# Designing a minibinder against a TfoX N-terminal domain-containing protein

The target was a TfoX N-terminal domain-containing protein from Microbacteriaceae.

Target sequence: MVSSVAATESYENLAVLMRDEEGVAVTGDGLTVHGTVFAFLDGDDLVVELPAARGADLQERGIARAHAAEGSPARDWVRVDDQQLWPELAGEAHTFVGEPAVGGDS

Starting binder: EDEDEDEDEDEEFDRFIFYIIYNIVKRLLMYLWRRFGDKNPLVDFLYRMFRRILDDWETEEEDYYELAYRLRKLLKILIRLFRRLIEEEED

All structures and binding effects described here come from computation rather than experiment.

## Helix 2 at target Leu17

The first variant, L42Y+L46V, was predicted to bind the target more loosely than its parent, the starting design. Both leucines sat on the binder's helix 2, where Leu42 rested against target Asn13, Val16 and Leu17, and Leu46 also met Leu17. The variant could not be placed reliably on the target. Tyrosine is bulkier and more polar than leucine, while valine is shorter, so either could have spoiled this largely hydrophobic fit.

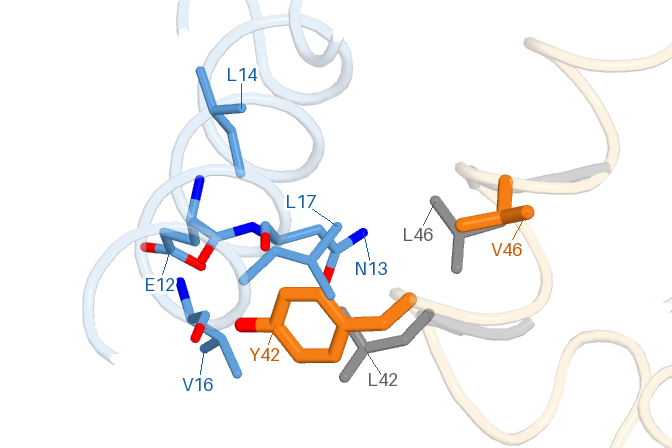
L42Y+L46V overlaid on the parent's pose near target Asn13, Val16 and Leu17, with old side chains in gray, new ones in orange and target residues in blue. Each close-up shows one of several predicted models, with close polar atoms joined by dashes; some don't hold up in repeat predictions, and the text doesn't count them.

## Around target Gln84 and Glu88

Predicted binding under R52Y was impaired. Arg52, on binder helix 2, had formed a salt bridge with target Asp82 while lying against Gln84 and Leu85. No dependable pose emerged with tyrosine. Its ring can cover surface but carries no positive charge, so losing the salt bridge was a likely cause.

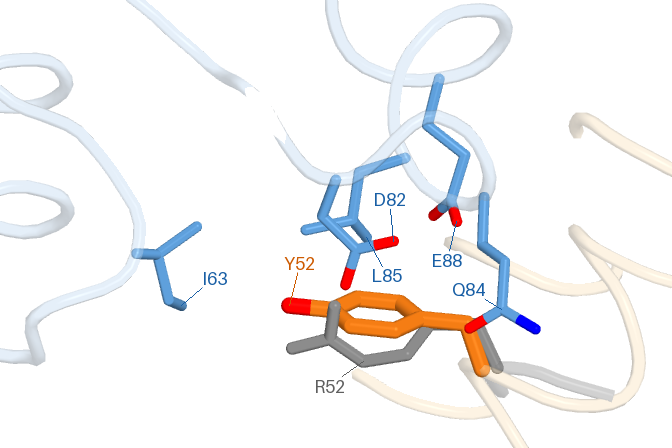
R52Y overlaid on the parent's pose near target Asp82, Gln84 and Leu85.

R48E was a computed loss for binding. Arg48, a turn earlier on the same helix, had only grazed target Gln83 and Gln84, yet the variant's placement became uncertain. Such light contacts explained little, although a negative charge may have been unwelcome near target Asp82.

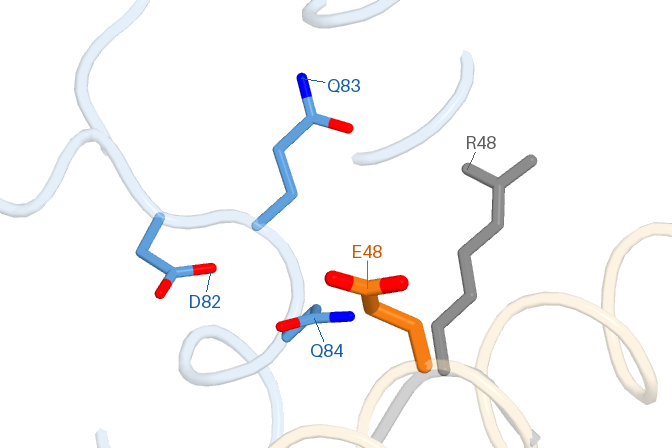
R48E overlaid on the parent's pose near target Asp82, Gln83 and Gln84.

The verdict on R51N+E66D was improved predicted binding, and this variant became the parent. On binder helix 2, Asn51 brushed target Gln84 much as Arg51 had. Position 66, on helix 3, made no consistent contact as either glutamate or aspartate. The contacts did not explain the gain, and neither substitution could be credited alone.

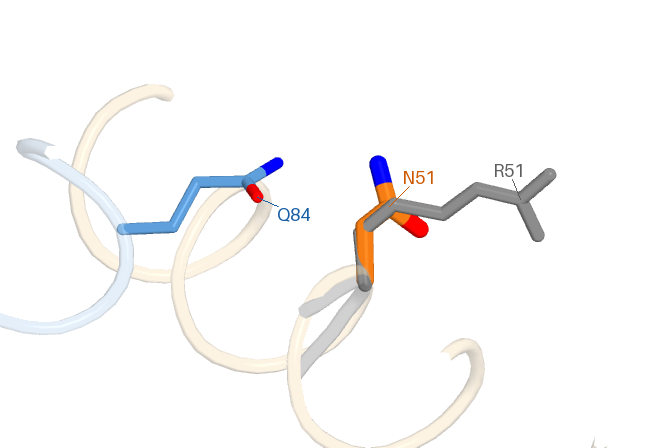
R51N beside target Gln84.

When M49I was made in this new parent, modelled binding went down sharply. Met49, on binder helix 2, had nestled against target Pro87 and Glu88, and isoleucine left no trustworthy pose. Both side chains are hydrophobic, but methionine is long and flexible whereas isoleucine branches next to the backbone. The site probably needed that reach and shape.

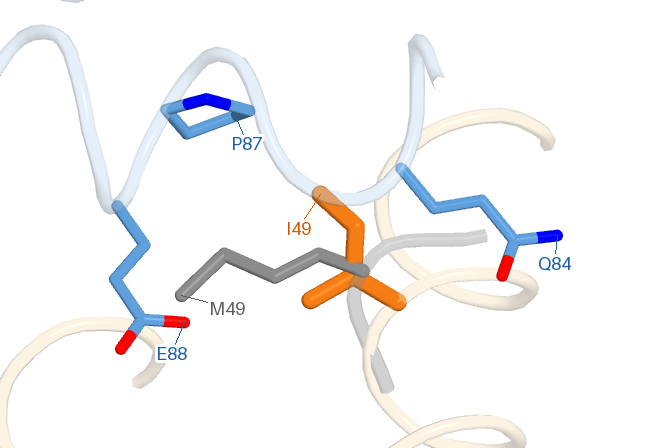
M49I beside target Gln84, Pro87 and Glu88.

With R52M+R70Q in place, the binder was predicted to fall far short of the parent. Binder Arg52 had paired with target Asp82, and Arg70, on helix 3, had lain against target Glu88 and formed a salt bridge with it. The variant had no clear docking position. Both replacements are fairly long but neutral, which suggested that length could not stand in for charge, though their separate effects were unknown.

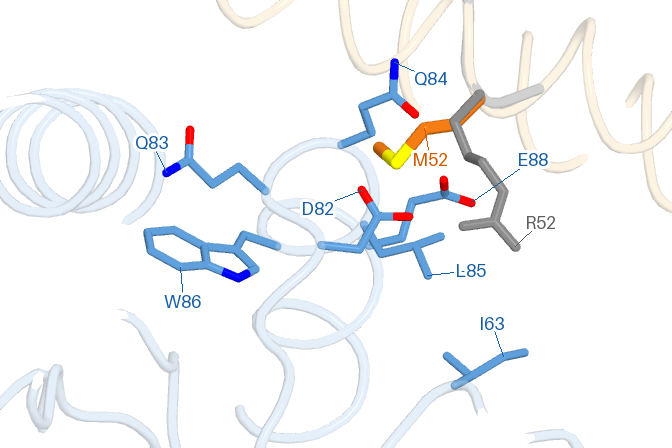
R52M overlaid on the parent's pose near target Asp82, Gln84, Leu85 and Glu88.

## Binder positions 45 and 48, near target Ser10

F45Y+E61Q was predicted to bind about as well as the parent, and was not carried forward. Phe45, on binder helix 2, sat among target Ser10, Asn13, Leu14, Leu17 and Pro87. Tyr45 kept these contacts and added hydrogen bonds to Ser10, including its backbone. Binder loop position 61 only skimmed target Arg61, before and after. The new hydrogen bonds may merely have repaid the cost of taking a hydroxyl out of water.

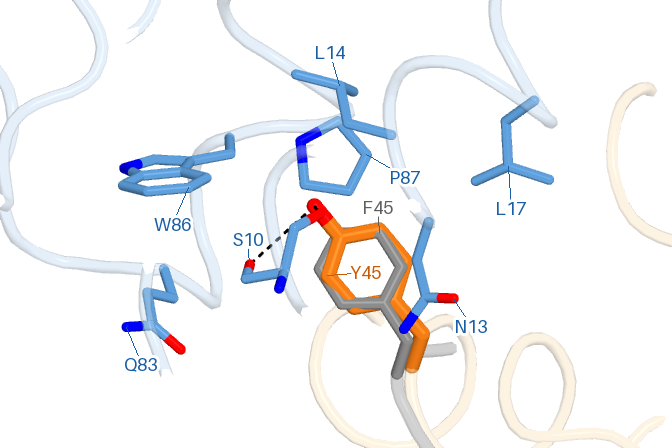
F45Y among target Ser10, Asn13, Leu14, Leu17 and Pro87.

Computed binding under R48K+R70K was severely impaired. Binder Arg48 had lightly touched target Ser10, Gln83 and Gln84, while Arg70 held the salt bridge to Glu88. The double lysine variant found no reliable pose despite keeping both charges. Arginine's flat guanidinium group reaches farther and offers more hydrogen bonds than lysine's amine, which may have mattered at either site.

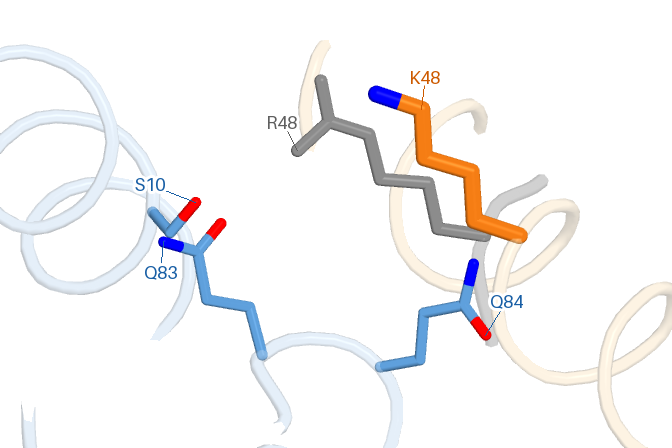
R48K beside target Ser10, Gln83 and Gln84.

R48K+E61V was also a large predicted loss. Both binder residues had been peripheral, Arg48 near target Ser10, Gln83 and Gln84, and Glu61 near target Arg61, yet the variant's pose was uncertain. Position 61 had accepted glutamine alongside F45Y, so suspicion fell on Lys48, although a cost from valine could not be excluded.

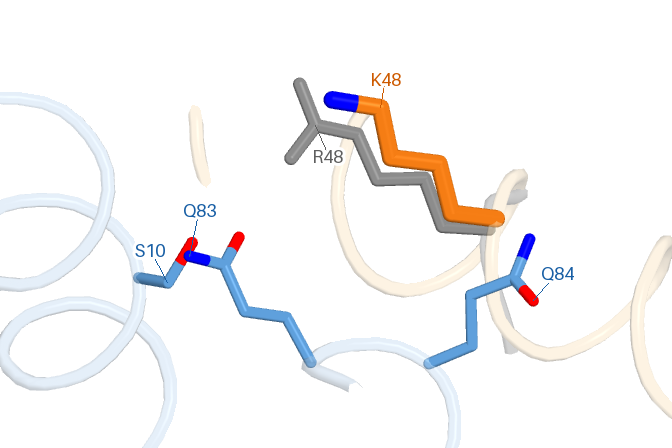
R48K overlaid on the parent's pose near target Ser10, Gln83 and Gln84.

For F45S+R70K, the result was much poorer predicted binding. Serine removed the binder ring that had filled the space by target Leu14, Leu17 and Pro87, and lysine altered the partner of target Glu88. No convincing pose remained. An emptied hydrophobic site was a plausible cause, but R70K had now appeared in two heavy losses and could have contributed.

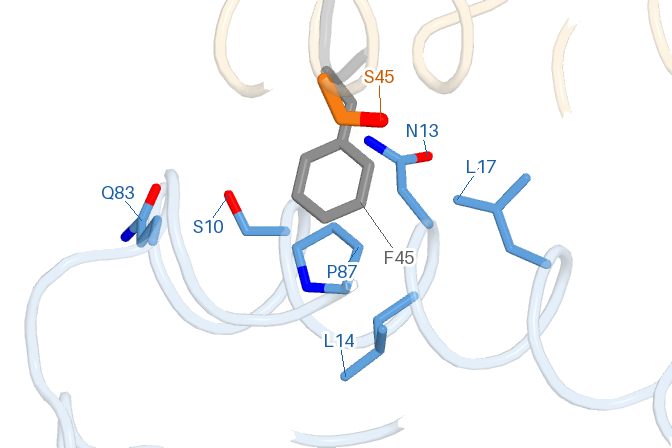
F45S overlaid on the parent's pose near target Ser10, Leu14, Leu17 and Pro87.

Making F45W+M49I sent expected binding steeply down. Binder Phe45 and Met49 had both leaned on target Pro87, and the variant could not be docked with any certainty. Tryptophan might have crowded the site, but M49I had caused a large loss by itself, so this pair said little about the bigger ring.

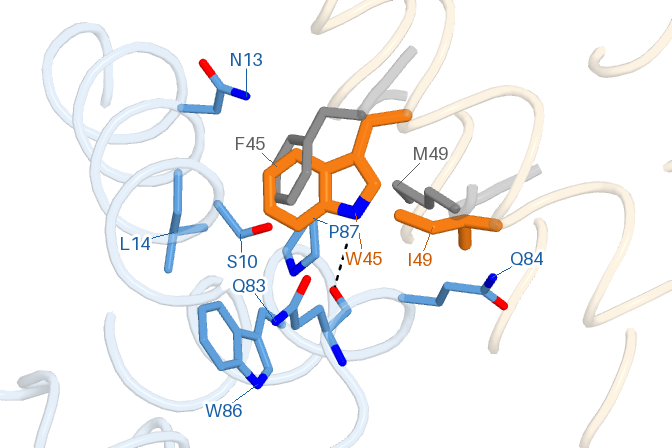
F45W+M49I near target Ser10, Asn13, Leu14, Gln84 and Pro87.

## The face of helix 3

With I77V in place, the binder greatly underperformed the parent in the predictions. Ile77, on binder helix 3, had rested on target Leu17, and the valine variant lacked a credible pose. Valine is just one carbon smaller, so the position seemed to need enough hydrophobic bulk, either to reach the target or to support the binder's own helices.

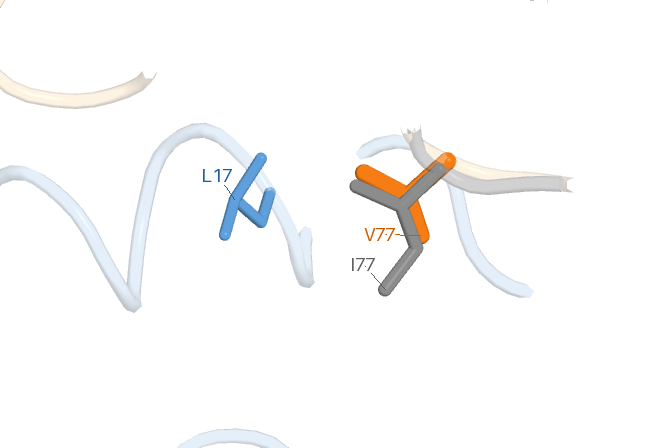
I77V overlaid on the parent's pose beside target Leu17.

K73H was predicted to bind the target more tightly, and it became the parent, retaining R51N+E66D. Lys73, on binder helix 3, had made no lasting target contact, whereas His73 lightly touched target Pro87, Glu88 and Gly91. A compact ring may have settled against this surface more readily than a mobile lysine, though the new contacts were faint.

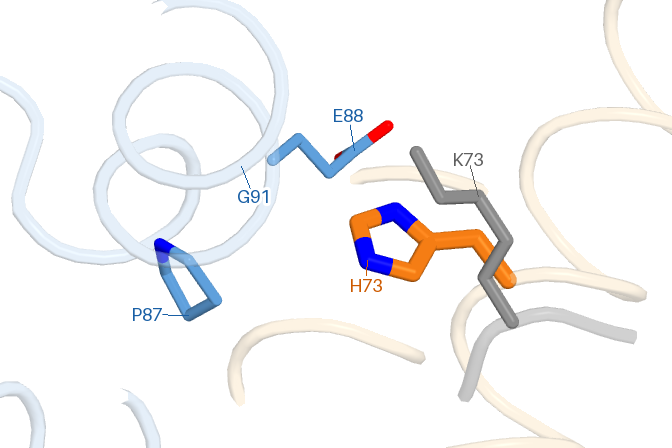
K73H beside target Pro87, Glu88 and Gly91.

Modelled binding under Y69R+I77L improved again, and both helix 3 substitutions were carried forward. Binder position 69 had no persistent target contact before or after. Ile77 by now only grazed target Leu17, while Leu77 brushed Glu21 and Pro87 instead. Leucine keeps the bulk that valine lacked and suits helices well, and Arg69 may have complemented the acidic target from a distance. Neither was tested alone, so the source of the gain stayed open.

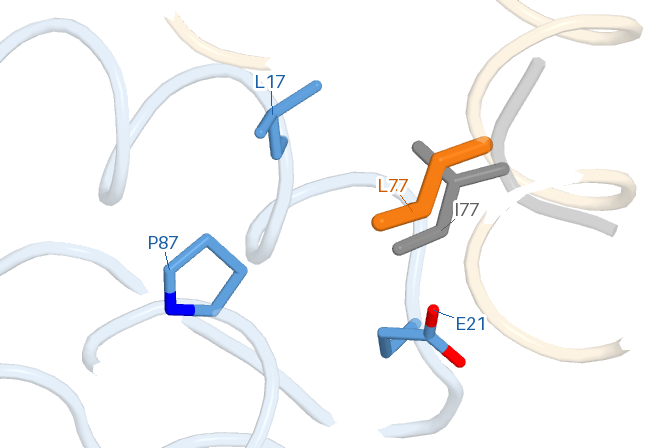
I77L near target Leu17, Glu21 and Pro87.

## The middle of helix 2

M49I, tried in this updated parent, was a large computed loss for binding. Binder Met49 had still been seated against target Pro87 and Glu88, and isoleucine again gave no dependable pose. The helix 3 changes had apparently not relaxed the preference for a long, unbranched side chain.

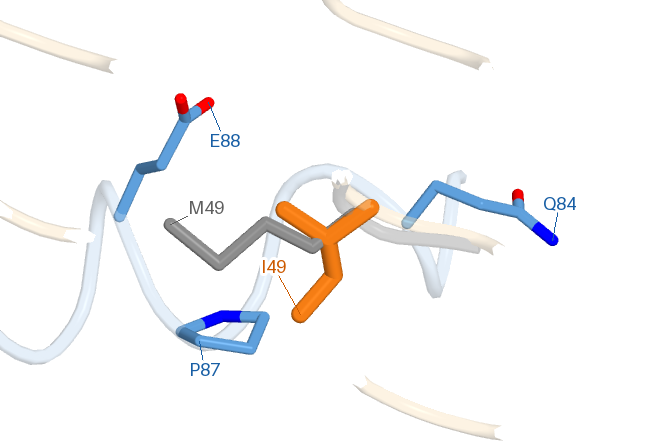
M49I near target Gln84, Pro87 and Glu88.

The outcome for R48V was far poorer predicted binding. In this parent, binder Arg48 made a hydrogen bond to target Gln83, and with valine the binder's position became uncertain. A short, nonpolar side chain cannot make that bond. Together with the glutamate and lysine variants, this suggested that arginine mattered more here than its earlier light contacts had implied.

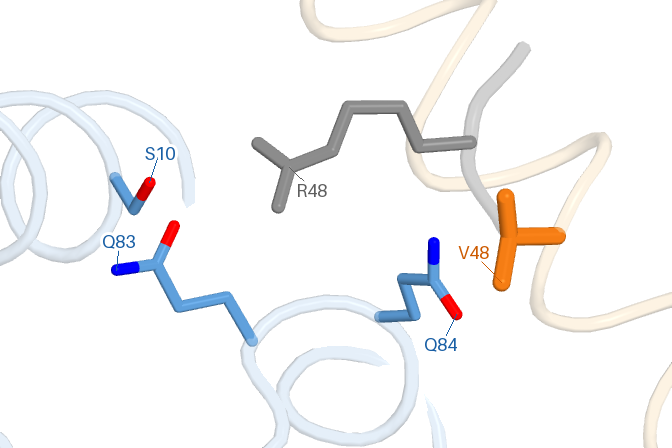
R48V beside target Ser10, Gln83 and Gln84.

## What this target wants from a binder

The best design carried R51N+E66D+Y69R+K73H+I77L. It was predicted to bind far better than the starting design, with a confidently modelled interface.

Final binder: EDEDEDEDEDEEFDRFIFYIIYNIVKRLLMYLWRRFGDKNPLVDFLYRMFNRILDDWETEEEDYYDLARRLRHLLKLLIRLFRRLIEEEED

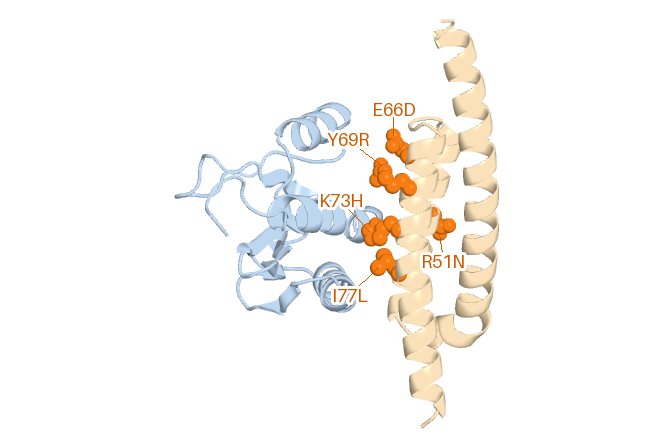
The final complex, with the target in pale blue, the binder in pale orange and side chains that differ from the start as orange spheres.

The predictions favored a hydrophobic center on binder helix 2: Leu42 against target Asn13, Val16 and Leu17, Phe45 between Ser10, Leu14 and Pro87, and flexible Met49 against Pro87 and Glu88. Binder Ile53, never varied, also rested on target Glu88. Tyrosine appeared acceptable at position 45 but brought no evident gain.

Around that center, they favored long, basic side chains facing the target's acidic and polar groups. Binder Arg48 bonded to target Gln83, Arg52 paired with Asp82, and Arg70 with Glu88. Binder Lys76 and Arg80 formed salt bridges with target Glu21, and Arg84 with Asp20, though these three were never substituted. The gains came at the margins, from His73 and from the pairs Asn51 with Asp66 and Arg69 with Leu77.

The predictions argued against isoleucine at binder position 49, valine at 77, and L42Y+L46V together. Every variant that replaced Arg48, Arg52 or Arg70 also fared worse, including those using lysine, although Arg70 was never changed alone.